Reading a nanobody's interface with an archaeal Rieske protein

The target is a Rieske (2Fe-2S) protein from Archaea: MTKIFLANYEEIPENGIKKIDFGGRPSIIIKYKGRIFAYIDVCTHLGGPLNLDNDVLRCEWHDSTFDVITGKAKSGPAPKDSKLIRLPVIIEEGKIYYVYEE

The starting binder is a nanobody of 124 residues: QVQLQESGGGLVQAGGSLRLSCAASEHSDSLLVVGWFRQAPGKEREFVAAILWINGRTYYADSVKGRFTISRDNAKRTQYLQMSSLKPEDTAVYYCAADQTFYGPDGTEYYEYWGQGTQVTVSS

Backbone model:
């Protein structure tokens, strides 16, 4: 298992979002109800960036919304069954790492 | 939404063996950690075992090390707890748990998804 540091857990505010560049891919880390979710920052409609709007991720271009926990499209022009690309992460010693198989 | 279903509980004599199963719904591809907790009457829910999906690393409570084995079948979206050398103090309701993020193996707060539980009773 390979670990890549993304951010410190404490630097992300509750109900907040952090934009990061992950290997040249725009990505987001969300803290929601104390839990961490990470996604590639690309809306499934036309690739627009996302922001946290209360309990949904909202695309800035055409207002598609996505479930924070599942990444599944909820409303707007994004395809109904489409889903954001999730980055699997672990939390170790207050640090958020992306993890993948070698 | 992820849904977890336990099975395989029952009555067994001390020294016996039992295998618990936990099936996850079709959304299980996002899960990173799966595990087992147990709760005896009048006690708090306690950690038993966990497996990290990405590399198969396992974690066990000290009370079950060497007797219990957690494993996973990716094709069936199912994880298993093989229990051997069972003792009366293993009597409890066993809960399957899972999460999309790994915070650690042993805190109930680390797991978003929970099954309904399956009873294991070990008679002396």
């Amino acid at each position: 298992m390979t670990k890549i540091f993304l951010a410190n857990y404490e630097e992300i505010p509750e109900n907040g979002i952090k934009k990061i560049d992950f290997g040249g891919r725009p990505s987001i880390i969300i803290k929601y109800k104390g839990r961490i979710f990470a996604y590639i920052d690309v809306c499934t409609h036309l690739g627009g960036p996302l922001n946290l709007d209360n309990d949904v991720l909202r695309c800035e271009w055409h207002d598609s919304t996505f479930d924070v926990i599942t990444g599944k499209a909820k409303s707007g022009p994004a395809p109904k069954d489409s889903k954001l690309i999730r980055l699997p992460v672990i939390i170790e010693e207050g640090k958020i790492y992306y993890v993948y198989e070698e | 939404q992820v849904q977890l279903q336990e099975s395989g509980g029952g009555l067994v004599q001390a020294g016996g063996s039992l295998r618990l199963s936990c099936a996850a719904s079709e959304h299980s591809d996002s899960l990173l950690v799966v595990g087992w907790f147990r709760q005896a009457p009048g006690k708090e829910r306690e950690f038993v075992a966990a497996i990290l999906w990405i590399n198969g690393r396992t974690y066990y409570a000290d009370s079950v090390k060497g007797r219990f084995t957690i494993s996973r079948d990716n094709a069936k979206r199912t994880q298993y707890l093989q229990m051997s050398s069972l003792k009366p103090e293993d009597t409890a309701v066993y809960y399957c748990a899972a999460d999309q993020t790994f915070y650690g193996p042993d805190g109930t707060e680390y797991y978003e998804y929970w099954g309904q539980g399956t009873q294991v009773t070990v008679s002396s």

Residues are numbered sequentially along each chain, without an antibody numbering scheme. All structures and binding outcomes here come from computation, and none has been measured.

The binder's CDR3 lies along a target strand. Its F102 pairs backbone to backbone with target V89 and I91 and rests against I90, while its T101 and Y103 touch target I91 and hydrogen-bond to the backbone of I36. Binder D99 and E112 form salt bridges with target R35. In CDR1, S30 meets target R86, and in CDR2, L52, I54 and N55 gather around target M1. Each trial makes replacements in the parent, the best design so far.

1. Compared with the parent, does the variant with N55Y, T101V and Y111F bind better? No, predicted binding declines sharply. The variant has no reliable placement on the target. In the parent, N55 touches target M1 and Y111 only grazes target R35. Valine keeps the shape of T101 but lacks its hydroxyl, so losing the hydrogen bond to target I36 is a plausible cause, though the other replacements may contribute.

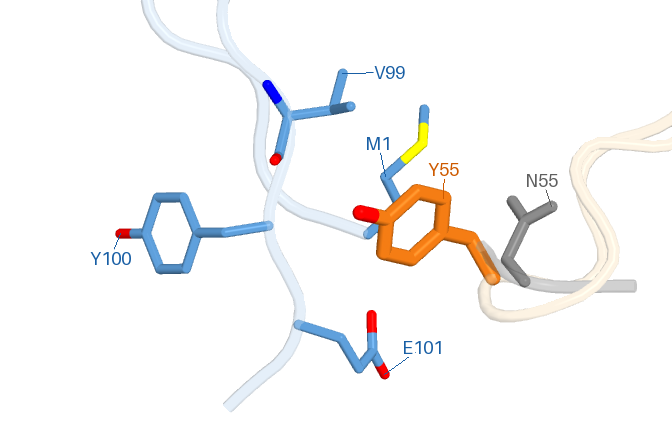
N55Y is shown with target M1, V99, Y100 and E101, with the old side chain gray, the new one orange and target residues blue. In every panel, a dashed line is a polar contact in that particular model; the text goes by what most predictions agree on, which may be fewer bonds.

2. Should I54R with Y111N be considered a gain in binding? No, the model predicts a large loss. It finds no dependable pose. Binder I54 sits against target M1, V99 and Y100, a largely nonpolar patch that may suit a long, charged arginine poorly. The share of Y111N, at the edge of the interface, is unknown.

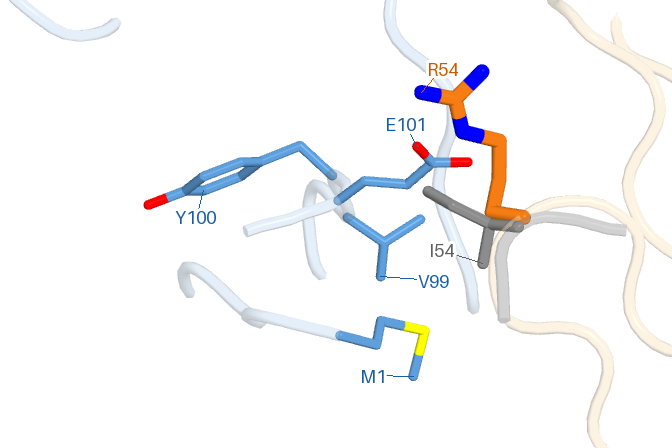
I54R, laid onto the parent's pose, is shown with target M1, V99, Y100 and E101.

3. Does the binder bind better with N55V and Y103W? No, it is expected to bind far worse. Its position becomes uncertain. Binder Y103 lies against target R35 and I91 and hydrogen-bonds to the I36 backbone. Tryptophan is bulkier and has no hydroxyl, which may spoil that fit, although N55V also changes a residue touching target M1.

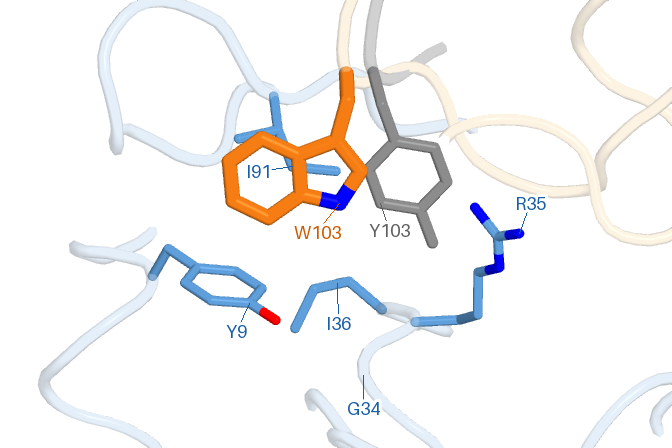
Y103W is shown with target Y9, G34, R35, I36 and I91.

4. If we swap in L52N and T101S, does the binder hold on any differently? Yes, it loses much of its predicted hold. No clear pose emerges. Serine keeps threonine's hydroxyl but drops the methyl group that probably helps T101 nestle against target V89 and I91. Asparagine turns the greasy contact of L52 with target M1 polar. Either loss could matter.

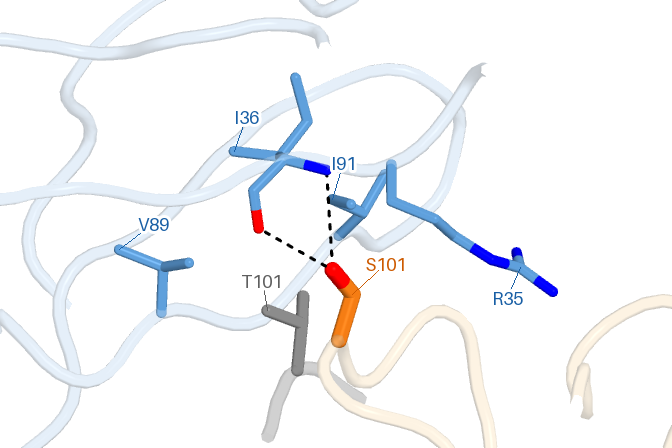
T101S is shown with target R35, I36, V89 and I91.

5. Does the variant with E109D and Y111S retain, exceed or fall short of the parent's binding? It falls far short in the prediction. The model cannot place it with confidence. Binder E109 reaches target R35 through its backbone, which aspartate shares, and Y111 hardly meets the target. These contacts do not explain the result.

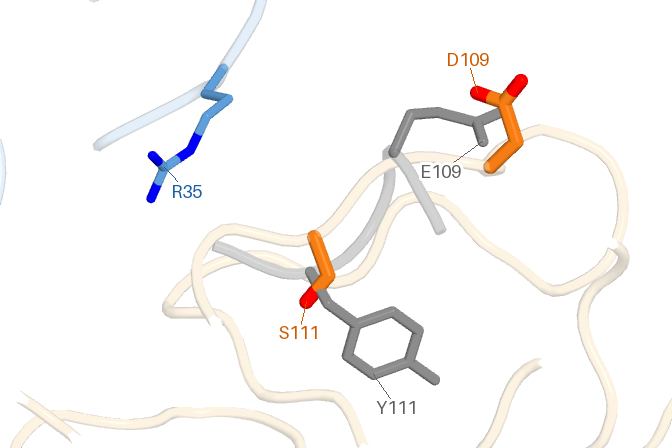
E109D and Y111S are shown with target R35.

6. Do I54F and E112D improve binding over the parent? No, computed binding drops steeply. The pose is again unresolved. Phenylalanine remains nonpolar, but its ring may not fit where I54 meets target M1, V99 and Y100. Aspartate keeps the charge of E112 with a shorter reach, which could strain the salt bridge to target R35.

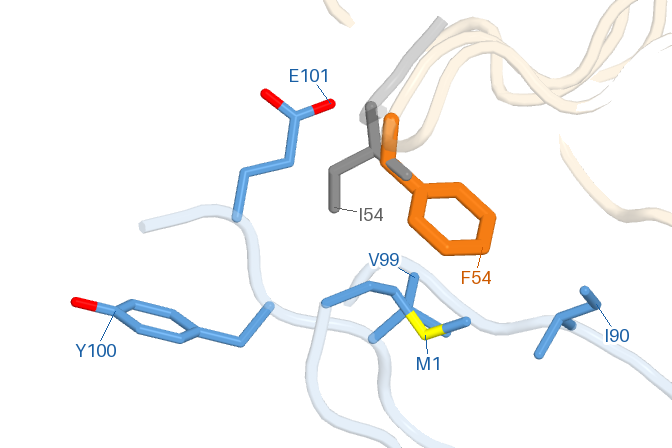
I54F is shown with target M1, I90, V99, Y100 and E101.

7. Do L31V, I54R and F102Y together count as a gain? No, they bring a large predicted loss. No trustworthy pose remains. Binder L31 has no lasting target contact, and tyrosine could in principle keep the backbone pairing of F102 while adding a hydroxyl near target I90. I54R is shared with trial 2, making it a suspect, but it is never tested alone.

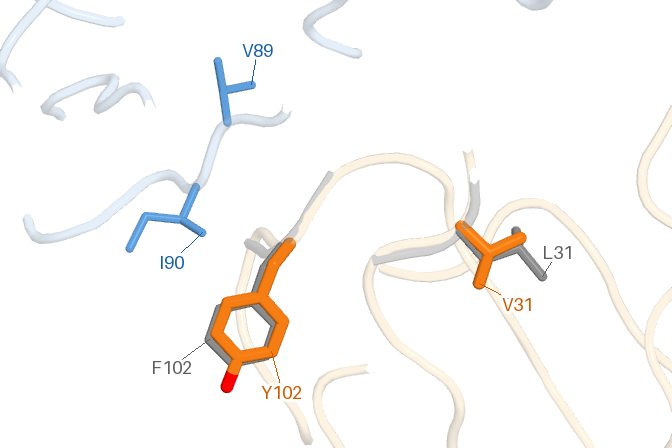
F102Y and L31V, laid onto the parent's pose, are shown with target V89 and I90.

8. Is binding better with S30N and Q100Y? Yes, it is predicted to be better. Binder Q100 hydrogen-bonded to the backbone of target I69 and, through its own backbone, to R86. The tyrosine instead presses against both residues. N30 still touches target R86 but loses the backbone hydrogen bond of S30, and binder E112 stops packing against target R35. A broad ring covering nonpolar surface may outweigh the lost bonds, though the replacements cannot be credited separately. This variant becomes the parent.

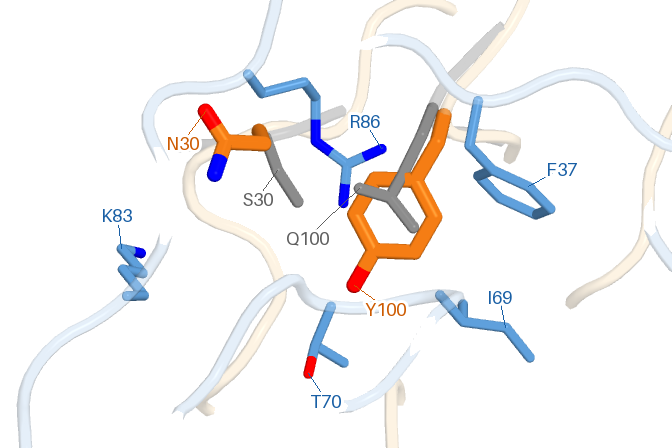
Q100Y and S30N are shown with target F37, I69, T70, K83 and R86.

9. With I54T and Y100D swapped in, does the binder's hold change? Yes, the modelled hold is far weaker. The binder has no well-defined pose. Both replacements shrink a side chain and make it more polar: I54 lay against target M1, V99, Y100 and E101, and the binder's own Y100 covered target I69 and R86. Losing nonpolar surface at both sites is a likely explanation.

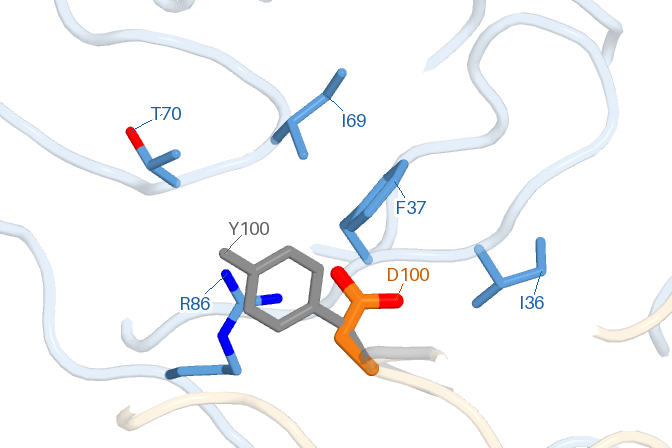
Binder Y100D, laid onto the parent's pose, is shown with target I36, F37, I69, T70 and R86.

10. Does the variant with N30L and Y100I match, beat or trail the parent? It trails in predicted binding. Binder L30 leans on target T70, where N30 leaned on R86. Binder I100 keeps the contact with target I69 and reaches F37. Both new residues form backbone hydrogen bonds to target R86, but neither packs against it, and that lost cover may be the cost.

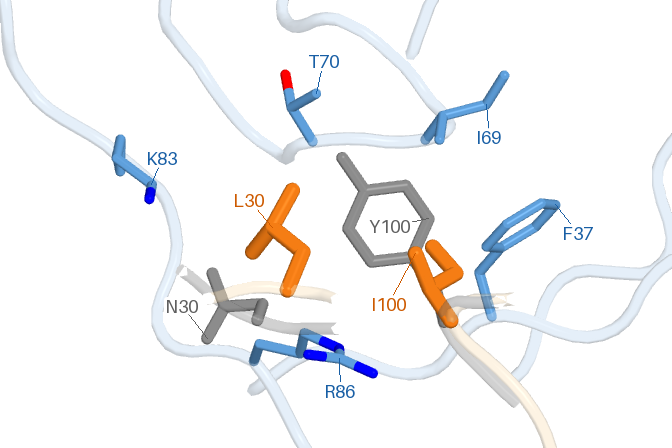
Binder Y100I and N30L are shown with target F37, I69, T70, K83 and R86.

11. Set against the parent, do N30D and D99G improve binding? Yes, predicted binding improves. Binder D30 stays against target R86 and adds salt bridges to it and to K83, a natural match for neighboring positive charges. G99 gives up the salt bridge to target R35, and the pose shifts. Binder I54 now meets target P88, E112 meets I69, and Y110 trades a backbone hydrogen bond to R35 for packing against it. Binder N55 leaves target M1, and Y103 leaves R35. The gain could come from the new charge pairing, glycine's flexibility or both. Both replacements carry forward.

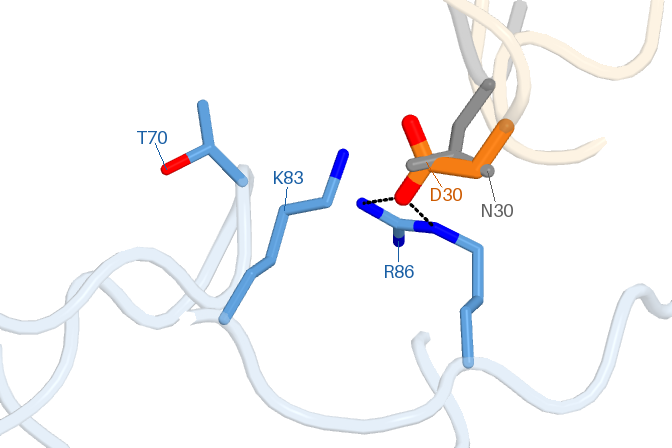
N30D is shown with target T70, K83 and R86.

12. Should the variant with W53R, G107Q and T108S be considered a gain? Yes, it gains binding in the model. None of these positions touches the target steadily, before or after. Elsewhere, binder I54 and N55 return to target M1, and I54 leaves P88. The effect may be indirect, through loop shape, but the contacts do not settle it. This is the new parent.

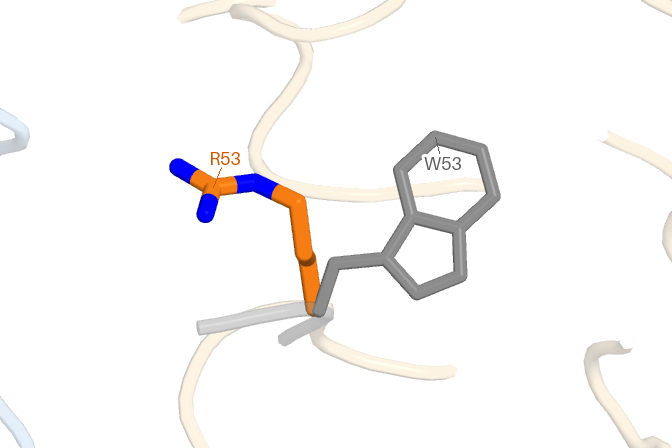
W53R is shown, with no target residue close enough to be drawn.

13. Does the binder do better with Y100E and Y103R? No, its expected binding is far worse. The model settles on no firm pose. In the parent, binder Y100 covers target F37, I69 and R86, while Y103 touches I91 and bonds to the I36 backbone. Charged groups are probably poor substitutes for rings on these largely nonpolar surfaces, even with target R86 near the glutamate.

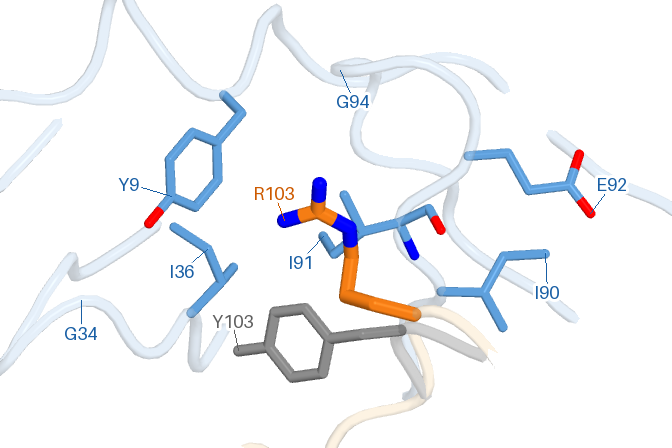
Y103R, laid onto the parent's pose, is shown with target Y9, G34, I36, I90, I91, E92 and G94.

14. If Y100K and E109Y go in, is the hold any different? Yes, the computed hold weakens greatly. Binder K100 still touches target I69 and makes a backbone hydrogen bond to R86, but it loses F37 and brings a positive charge close to R86, where repulsion is likely. Binder Y109 keeps the backbone bond to target R35, packs against it and bonds to the K33 backbone, yet the variant fares poorly despite those additions.

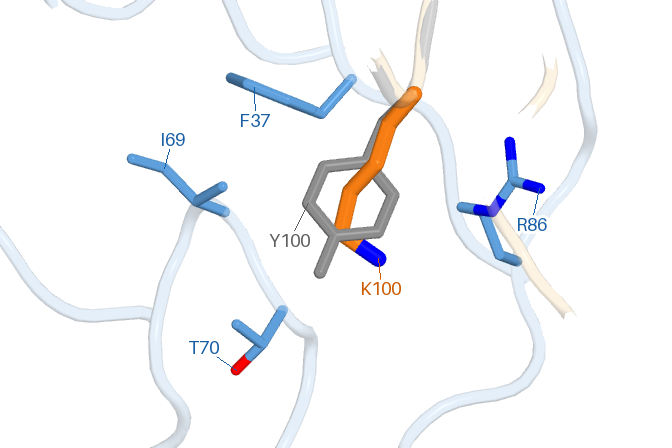
Binder Y100K is shown with target F37, I69, T70 and R86.

15. Do Y103M, Y110R and E112L keep, surpass or fall below the parent's binding? They are predicted to fall far below it. Binder M103 touches target Y9 and I91 but loses the hydrogen bond to I36. R110 leaves target R35 for the backbone of G34, and L112 moves from target F37 and I69 to R35. Binder T101 loses target I91, while I54 exchanges M1 for P88 and V99. The missing tyrosine hydroxyl may matter, but too much changes to assign blame.

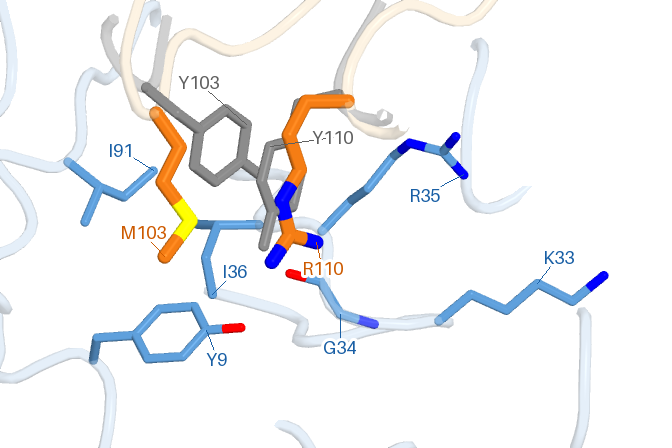
Y103M and Y110R are shown with target Y9, K33, G34, R35, I36 and I91.

16. Is binding improved over the parent by T101E and Y103I? No, the prediction shows a steep decline. Binder E101 keeps a hydrogen bond to the target I36 backbone, packs against R35 and I36, and forms a salt bridge with R35, but it leaves V89 and I91. I103 keeps target I91 without bonding to I36. Binder Y100 swaps target F37 for T70, E112 also loses F37, and E109 loses its bond to R35. A new salt bridge apparently cannot repay so much disturbance.

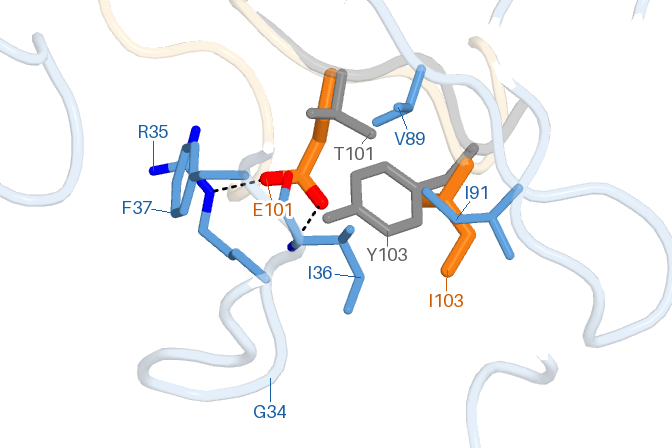
T101E and Y103I are shown with target G34, R35, I36, F37, V89 and I91.

The best design is the one from trial 12, carrying S30D, W53R, D99G, Q100Y, G107Q and T108S. It has a confidently modelled interface and is predicted to bind far better than the start.

Its sequence is: QVQLQESGGGLVQAGGSLRLSCAASEHSDDLLVVGWFRQAPGKEREFVAAILRINGRTYYADSVKGRFTISRDNAKRTQYLQMSSLKPEDTAVYYCAAGYTFYGPDQSEYYEYWGQGTQVTVSS

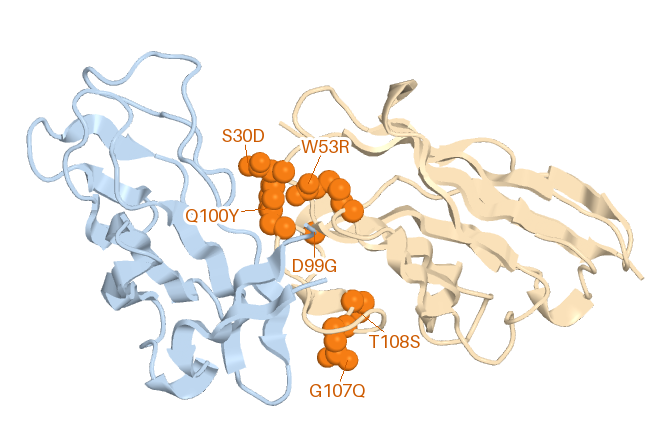
The final complex shows the target in pale blue, the binder in pale orange and side chains that differ from the start as orange spheres.

What does this target want from a binder? The predictions favor a CDR3 that pairs its backbone with target V89 and I91 through F102, flanked by T101 and Y103, which combine nonpolar contact with hydrogen bonds to the target I36 backbone. They favor an aromatic ring at binder position 100, over target F37, I69 and R86, and an acidic side chain at 30, facing target K83 and R86. Binder I54 supplies a branched, nonpolar contact with target M1 and Y100. Around the edge, binder E109 and Y110 hold target R35, and E112 rests on F37 and I69.

The predictions argue against either charge at binder position 100 and against replacing I54, T101 or Y103, even conservatively, since every such variant fares far worse. Replacements always come in groups here, so these preferences are inferences about each position.